Student: The target is a DUF3109 domain-containing protein from the Bacteroidota/Chlorobiota group.

Target sequence: MFTIAEIEVHQSIAETKFSCDLNACKGACCTFPGGRGAPLQDDEVQEIQEAFPFIKEYLPERHRSVIDQFGLVDGESGYYATQCIDGKACVFVYYDNDIAKCSFERAYYEKKISWQKPLSCHLFPIRIGRTENNGKEIHFEYFSECAPALDKGKNENIALNHFVSTPLERAFGKEWTEELNKRIETVQ

Starting nanobody: AVQLQASGGGFVQPGGSLRLSCAASGFTSTLVSMGWFRQAPGKEREFVSAINPSGGSTYYADSVKGRFTISRDNSKNTVYLQMNSLRAEDTATYYCAAKPYFYGNIRSLKSYSYWGQGTQVTVSS

Here is the predicted structure of the unmutated complex.
Amino acid sequence: MFTIAEIEVHQSIAETKFSCDLNACKGACCTFPGGRGAPLQDDEVQEIQEAFPFIKEYLPERHRSVIDQFGLVDGESGYYATQCIDGKACVFVYYDNDIAKCSFERAYYEKKISWQKPLSCHLFPIRIGRTENNGKEIHFEYFSECAPALDKGKNENIALNHFVSTPLERAFGKEWTEELNKRIETVQ
Amino acid sequence: AVQLQASGGGFVQPGGSLRLSCAASGFTSTLVSMGWFRQAPGKEREFVSAINPSGGSTYYADSVKGRFTISRDNSKNTVYLQMNSLRAEDTATYYCAAKPYFYGNIRSLKSYSYWGQGTQVTVSS
């Protein structure tokens, strides 16, 4: 455990090799059974509302019906999450050759929207939590569905902090992320 | 301020028809689903029907399917409930309500944030 600019970093971030293998996992992080969808910051609810007209045509009909009946999001201020299908797939998933993919990210790469995907999804498998003093902490969270990603990261020697450098910069800034990388490289 | 004005209630014999209207005003650019609920004396308010923002999807309580039809005219910001083949058990105060599209179960009373004052429907011989 070390601290950068008042954010506590669990040593699992520094010790993990990780690289997604979508052909192996089929986008399992978007379809985990867990009862709720992806956690959202309150300001991301508006981002989803503004993006929805651009992504709704990508969605399966069943997903659009769930949105009509239950809305785009679940919860309330402070603990919103994306709506999901039967406690499993995020409602904003579409399928490309059996691989679950984010409809927001598709629209983002097609340049239809400027918001890529929920920050929690972008940082995955890094999770943000609160310390006992109500500060921020980050850690790696293990999911068995991502075992191929751990194997691929080890085999290709890809550090987790480099794999998710873009969402780390989005969340904490470029200078913070460069300091993280420096700290990890110094310890190794 | 958001206002919902329900109208079109009245007295009708069994088997008759009524058309309720709900005129909406004061919504800025928020997408809303619109619903009808009813409350008979001594009973809890219950879901009747709802319609999504575009008018393309409609929802009904089992007790009214095939007899009631919900529609909306977005150019007039008005939602309609056509009630046919009315029965004594349809007697109630009918309330229109609005729910933000992004949140909540369309059939759940507590998901609706804005409510009209209601219009009385009485089905009697």

Every structure and binding effect we discuss is predicted by computation, not measured.

Might the binder's Ile106→Ser variant be expected to bind the target more poorly?

Tutor: Yes, far poorer binding is expected. Ile106, in CDR3, rests against target Gln69, and their backbones share a hydrogen bond. With serine, no reliable pose emerges. Serine could make the same backbone bond, so the loss of isoleucine's nonpolar bulk is the likelier cause.

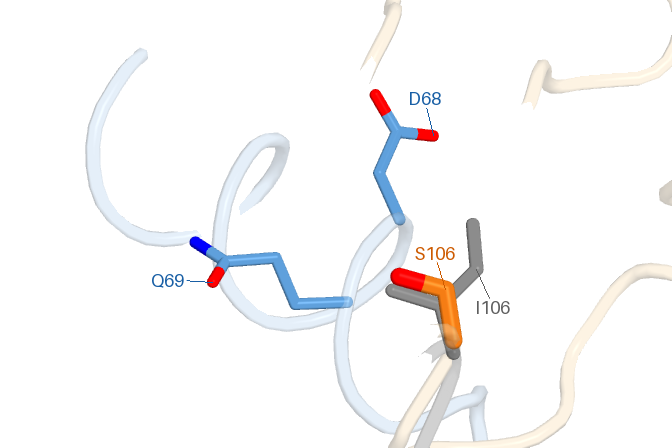
Ile106→Ser laid onto the earlier pose, with the old side chain gray, the new one orange, and target Asp68 and Gln69 blue. Throughout, dashed lines are the polar contacts of just the one model drawn; the discussion ignores those that don't recur across predictions.

Student: True or false: Tyr101→Ser/Phe102→Leu makes the nanobody a weaker binder.

Tutor: True, it is predicted to become much weaker. In CDR3, Tyr101 lies against target Phe52, Ile67 and Asp68 and hydrogen-bonds to that aspartate, while Phe102 meets target Val45, Gln49 and Leu72. Without both rings, the binder's placement is uncertain. Lost packing is plausible, but this step cannot divide the blame between the substitutions.

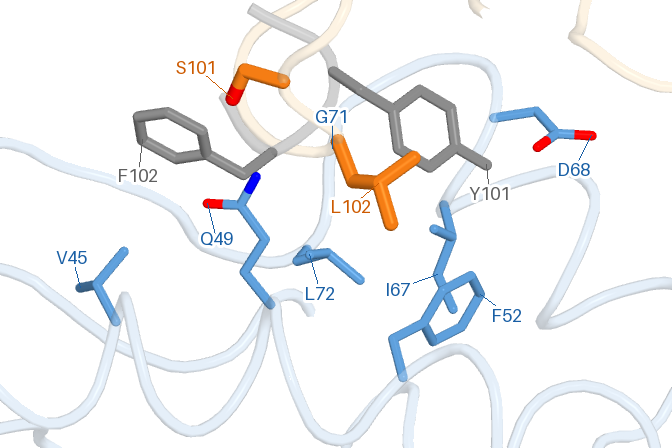
Tyr101→Ser/Phe102→Leu with target Val45, Gln49, Phe52, Ile67, Asp68 and Leu72.

Student: Is Phe102→Met/Gly104→Val an improvement over the baseline, which is still the starting design?

Tutor: No, it's a large predicted setback. Binder Phe102 forms backbone hydrogen bonds with target Leu72 and Val73, as binder Gly104 does with target Phe70. The variant has no dependable pose. Methionine gives up a flat ring, and valine adds a branch where the backbones approach closely; either could be responsible.

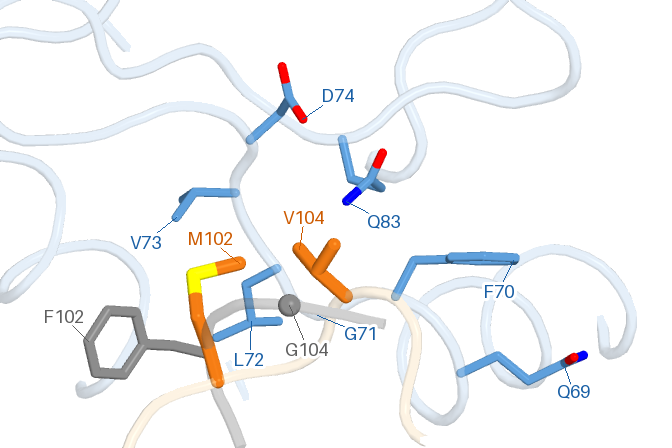
Phe102→Met/Gly104→Val laid onto the earlier pose, near target Phe70, Gly71, Leu72 and Val73.

Student: Might Gly104→Ser alone be expected to bind more poorly?

Tutor: Yes, much poorer binding is expected. Even this small side chain leaves the complex unresolved, where glycine bonds to the backbone of target Phe70. The position may lack room, or may need a backbone shape that only glycine adopts easily.

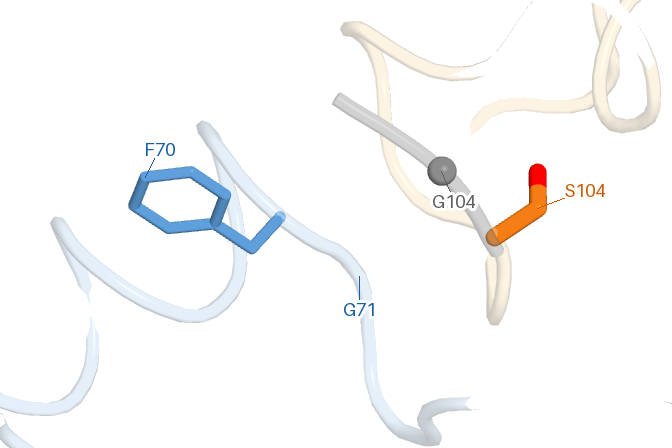
Gly104→Ser beside target Phe70 and Gly71.

Student: True or false: Ser54→Glu/Tyr101→Phe weakens binding.

Tutor: False, predicted binding becomes stronger, and this pair enters the baseline. Position 54, in CDR2, has no consistent target contact before or after. Binder Phe101 keeps target Phe52 and Ile67 but gives up tyrosine's contacts with Asp68, including the hydrogen bond. Its neighbor Phe102 gains packing against target Val73. The hydroxyl therefore seems dispensable beside these nonpolar residues, although neither substitution can be credited alone.

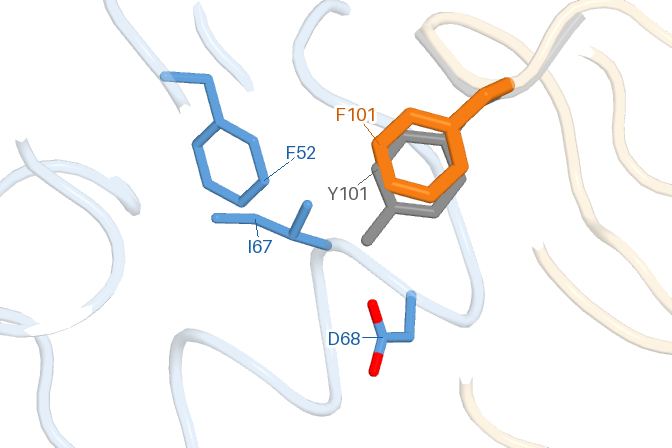
Tyr101→Phe with target Phe52, Ile67 and Asp68.

Student: Is Phe101→Met an improvement over this new baseline?

Tutor: No, modelled binding falls sharply. The binder's ring sits against Phe52 and Ile67 on the target's helices, and methionine yields no trustworthy placement. Being hydrophobic is apparently not enough here: a flexible chain may be a poor stand-in for a broad, rigid ring.

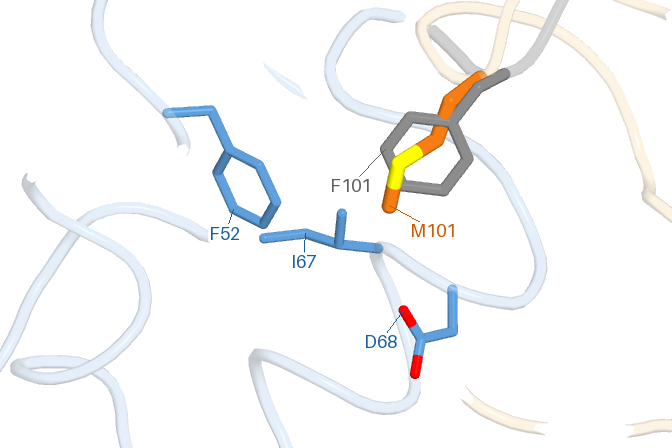
Phe101→Met with target Phe52, Ile67 and Asp68.

Student: Might Asn105→Gly be expected to bind more poorly?

Tutor: Yes, poorer binding is expected. Asn105, in CDR3, leans on target Phe70, whereas glycine only grazes that residue and Gln69. Binder Tyr59 also loses its packing against target Asp68. Even a polar side chain can supply useful surface, and glycine may loosen the loop as well.

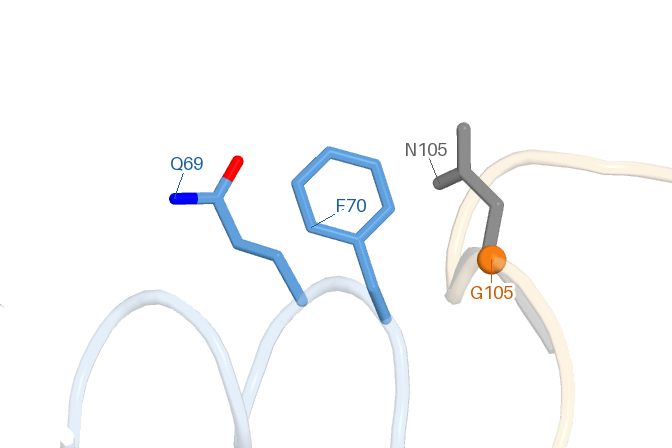
Asn105→Gly near target Gln69 and Phe70.

Student: True or false: Ser57→Tyr makes a weaker binder.

Tutor: True, it is computed to be weaker. Ser57, in CDR2, hydrogen-bonds to target Asp68. Tyrosine bonds instead to target Glu61 and lies against Ser65 and Asp68. Binder Asn52 moves its hydrogen bond from that aspartate's backbone to its side chain and packs against it, and binder Tyr59 gains a bond to it too. These contacts don't explain the decline, so a busier interface need not be a better one.

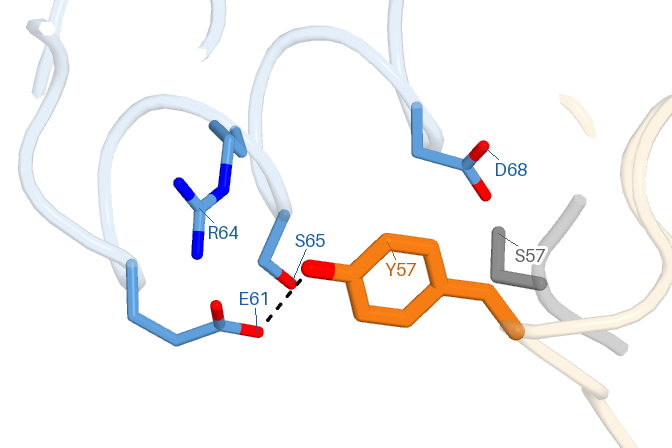
Ser57→Tyr with target Glu61, Arg64, Ser65 and Asp68.

Student: Does Ile106→Arg improve on the baseline?

Tutor: No, predicted binding is far worse. Isoleucine's fit against target Gln69 gives way to an uncertain pose. Since small serine and long, charged arginine both fare badly, this binder position seems to prefer a compact nonpolar side chain.

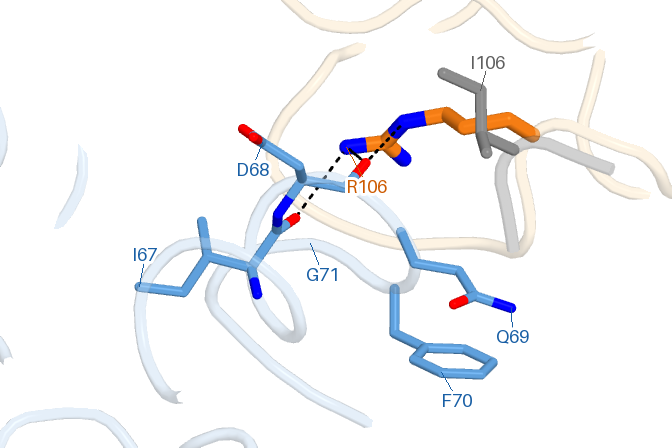
Ile106→Arg beside target Ile67, Asp68, Gln69, Phe70 and Gly71.

Student: Would you expect Gly104→Phe to bind more poorly?

Tutor: Yes, far more poorly in the prediction. One might picture the new ring stacking on target Phe70, but no convincing complex appears. Glycine's contact there runs backbone to backbone, and a side chain probably disturbs that approach.

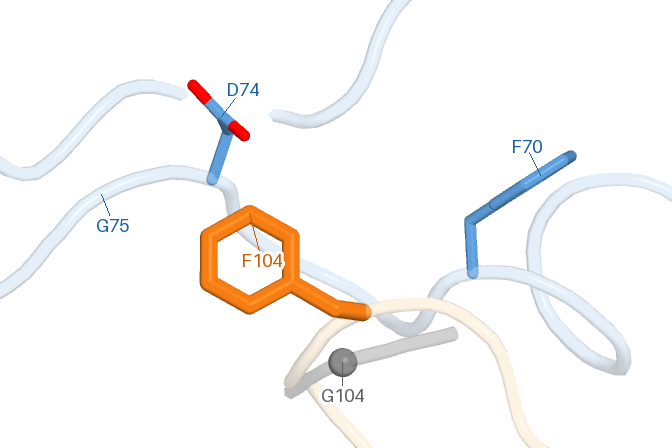
Gly104→Phe with target Phe70, Asp74 and Gly75.

Student: True or false: Ser29→Phe weakens the nanobody's binding.

Tutor: False, it is predicted to bind more strongly, and Phe29 joins the baseline. Neither residue at this CDR1 position touches the target consistently. Elsewhere, binder Glu54 gains a salt bridge with target Lys56, while binder Asn52 packs against target Asp68 and bonds to its side chain instead of its backbone. The effect may be indirect, through loop positioning, but the contacts don't show how. The same Asn52 shift accompanies Ser57→Tyr, so that alone is no guarantee.

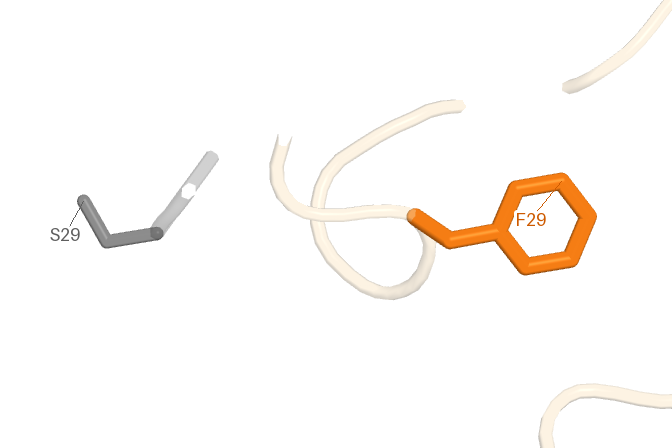
Ser29→Phe, with the old binder laid onto the new pose and no target residue close enough to draw.

Student: Is Tyr103→Leu an improvement over that baseline?

Tutor: Yes, a predicted improvement, and it is carried forward. Tyr103, in CDR3, contacts the target's loop residues Val73, Asp74, Gly75 and Tyr80, and hydrogen-bonds to the Gly75 backbone. Leucine keeps Val73, Asp74 and Tyr80 but lets go of Gly75, and binder Tyr59 loses its bond and packing with target Asp68. Perhaps the smaller nonpolar side chain fits well enough to outweigh those losses; hydrogen bonds can add little when water competes for the same partners.

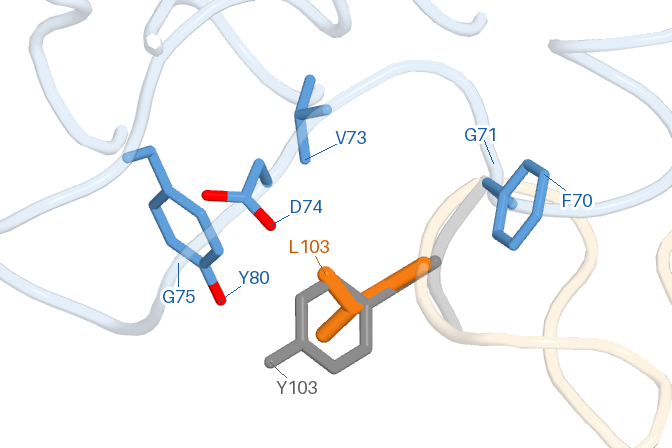
Tyr103→Leu among target Val73, Asp74, Gly75 and Tyr80.

Student: Might Asn52→Tyr be expected to bind more poorly?

Tutor: Yes, a large loss is expected. Asn52, in CDR2, nestles against target Asp68 and hydrogen-bonds to it. With tyrosine, the binder cannot be placed reliably. A short amide is a good donor to a carboxylate, whereas a long ring probably crowds this spot.

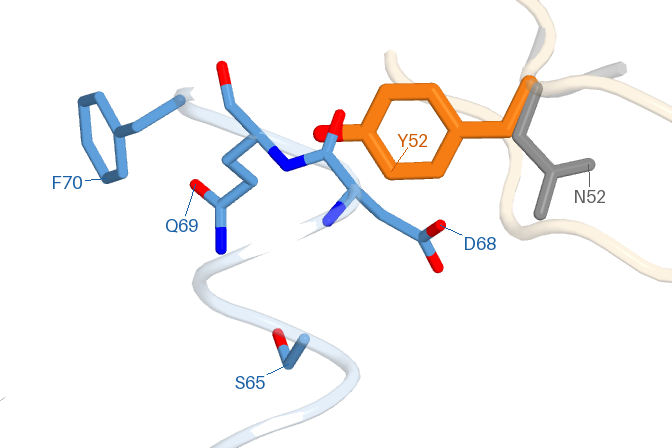
Asn52→Tyr laid onto the earlier pose, near target Ser65, Asp68, Gln69 and Phe70.

Student: True or false: Leu103→Asn/Gly104→Leu makes a weaker binder.

Tutor: True, much weaker by prediction. In the baseline, Leu103 covers target Val73, Asp74 and Tyr80, and Gly104 bonds to target Phe70; the variant has no clear binding arrangement. One substitution makes a packing residue polar and the other adds bulk, and this step alone cannot separate them.

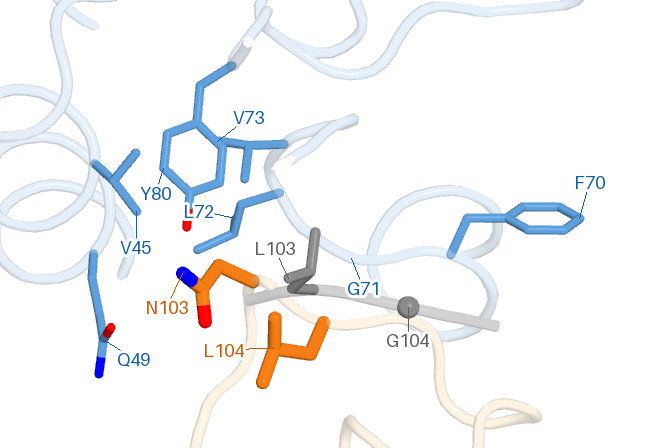
Leu103→Asn/Gly104→Leu with target Phe70, Gly71, Leu72, Val73 and Tyr80.

Student: Is Gly104→Leu by itself an improvement over the baseline?

Tutor: No, it's a major setback in computed binding. Even with binder Leu103 intact, replacing the glycine that bonds to target Phe70 leaves no credible pose. This substitution could account for the previous step, so the effect of Asn103 stays unknown. Serine, phenylalanine and leucine each fare badly at 104, suggesting that the trouble is having a side chain at all.

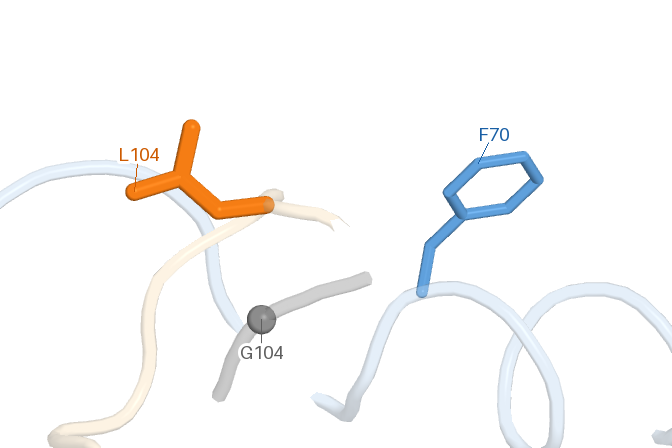
Gly104→Leu beside target Phe70.

Student: Might Phe102→Ser/Leu103→Ile be expected to bind more poorly?

Tutor: Yes, poorer binding is expected. Binder Ser102 retains the backbone bonds to target Leu72 and Val73 but loses the ring's packing against those residues, Val45 and Gln49. Binder Ile103 holds target Val73 and Tyr80 but not Asp74, while binder Tyr59 regains contact with target Asp68. The missing ring is a reasonable suspect, though isoleucine may contribute.

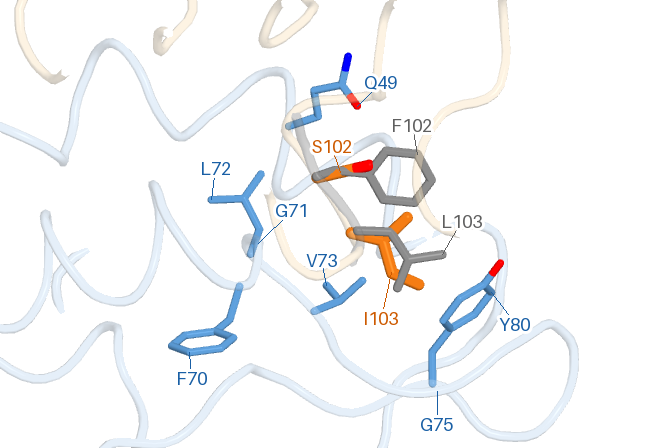
Phe102→Ser/Leu103→Ile with target Gln49, Leu72, Val73 and Tyr80.

Student: True or false: Phe102→Gly weakens binding.

Tutor: True, predicted binding becomes far weaker. The ring's packing against target Val45, Gln49, Leu72 and Val73 disappears, and only the backbone bond to Leu72 survives. Binder Leu103 trades target Val73 for Gln49, binder Phe101 loses target Leu72, and binder Asn52 stops packing against target Asp68. Phe102 thus appears both to cover a largely nonpolar patch and to steady the surrounding interface.

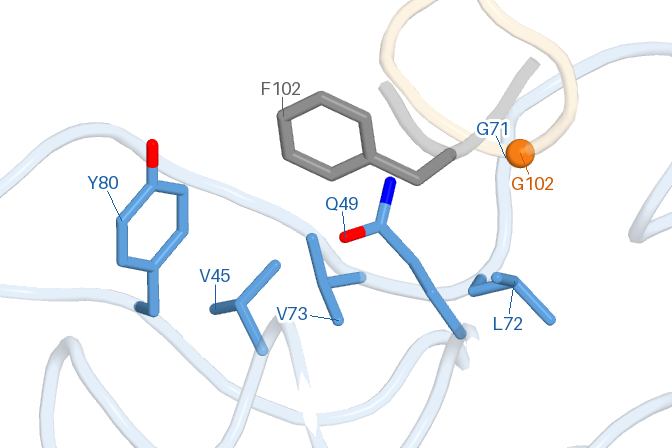
Phe102→Gly with target Val45, Gln49, Leu72, Val73 and Tyr80.

Student: Which design comes out best overall?

Tutor: The one carrying Ser29→Phe/Ser54→Glu/Tyr101→Phe/Tyr103→Leu. It is predicted to bind far better than the starting design, and its interface is modelled with confidence.

Its sequence: AVQLQASGGGFVQPGGSLRLSCAASGFTFTLVSMGWFRQAPGKEREFVSAINPEGGSTYYADSVKGRFTISRDNSKNTVYLQMNSLRAEDTATYYCAAKPFFLGNIRSLKSYSYWGQGTQVTVSS

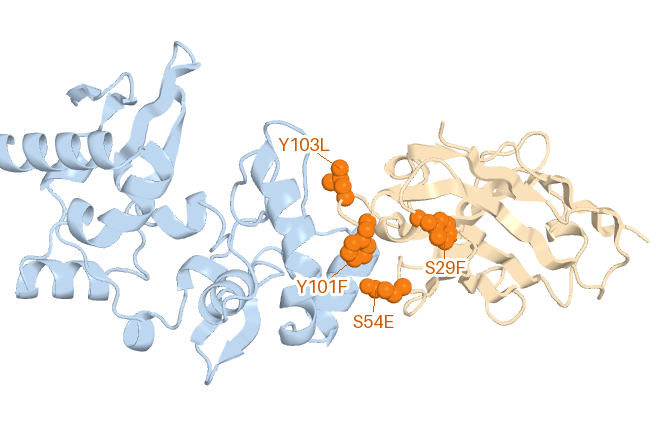
The whole final complex, with the target pale blue, the binder pale orange, and side chains that differ from the start as orange spheres.

Student: What does this target want from a binder?

Tutor: The predictions favor a CDR3 whose backbone pairs with the target's, through binder positions 102, 104 and 106, along the stretch from target Gln69 to Val73. Around those bonds they favor mostly nonpolar side chains: Phe101 against target Phe52, Ile67 and Leu72; Phe102 against target Val45, Gln49, Leu72 and Val73; Leu103 against target Val73, Asp74 and Tyr80; and Ile106 against target Gln69. Binder position 104 does best as glycine, with Asn105 resting on target Phe70.

In CDR2, they favor small hydrogen-bonding residues, Asn52 and Ser57, facing target Asp68. The best design also pairs Glu54 with target Lys56 and sets Tyr59 against target Gln69, though neither contribution is isolated. In CDR1, phenylalanine is preferred to serine at 29 despite making no steady contact.

On the binder, the predictions argue against a side chain at 104, removing the rings at 101 or 102, glycine at 105, serine or arginine at 106, and bulky tyrosine at 52 or 57.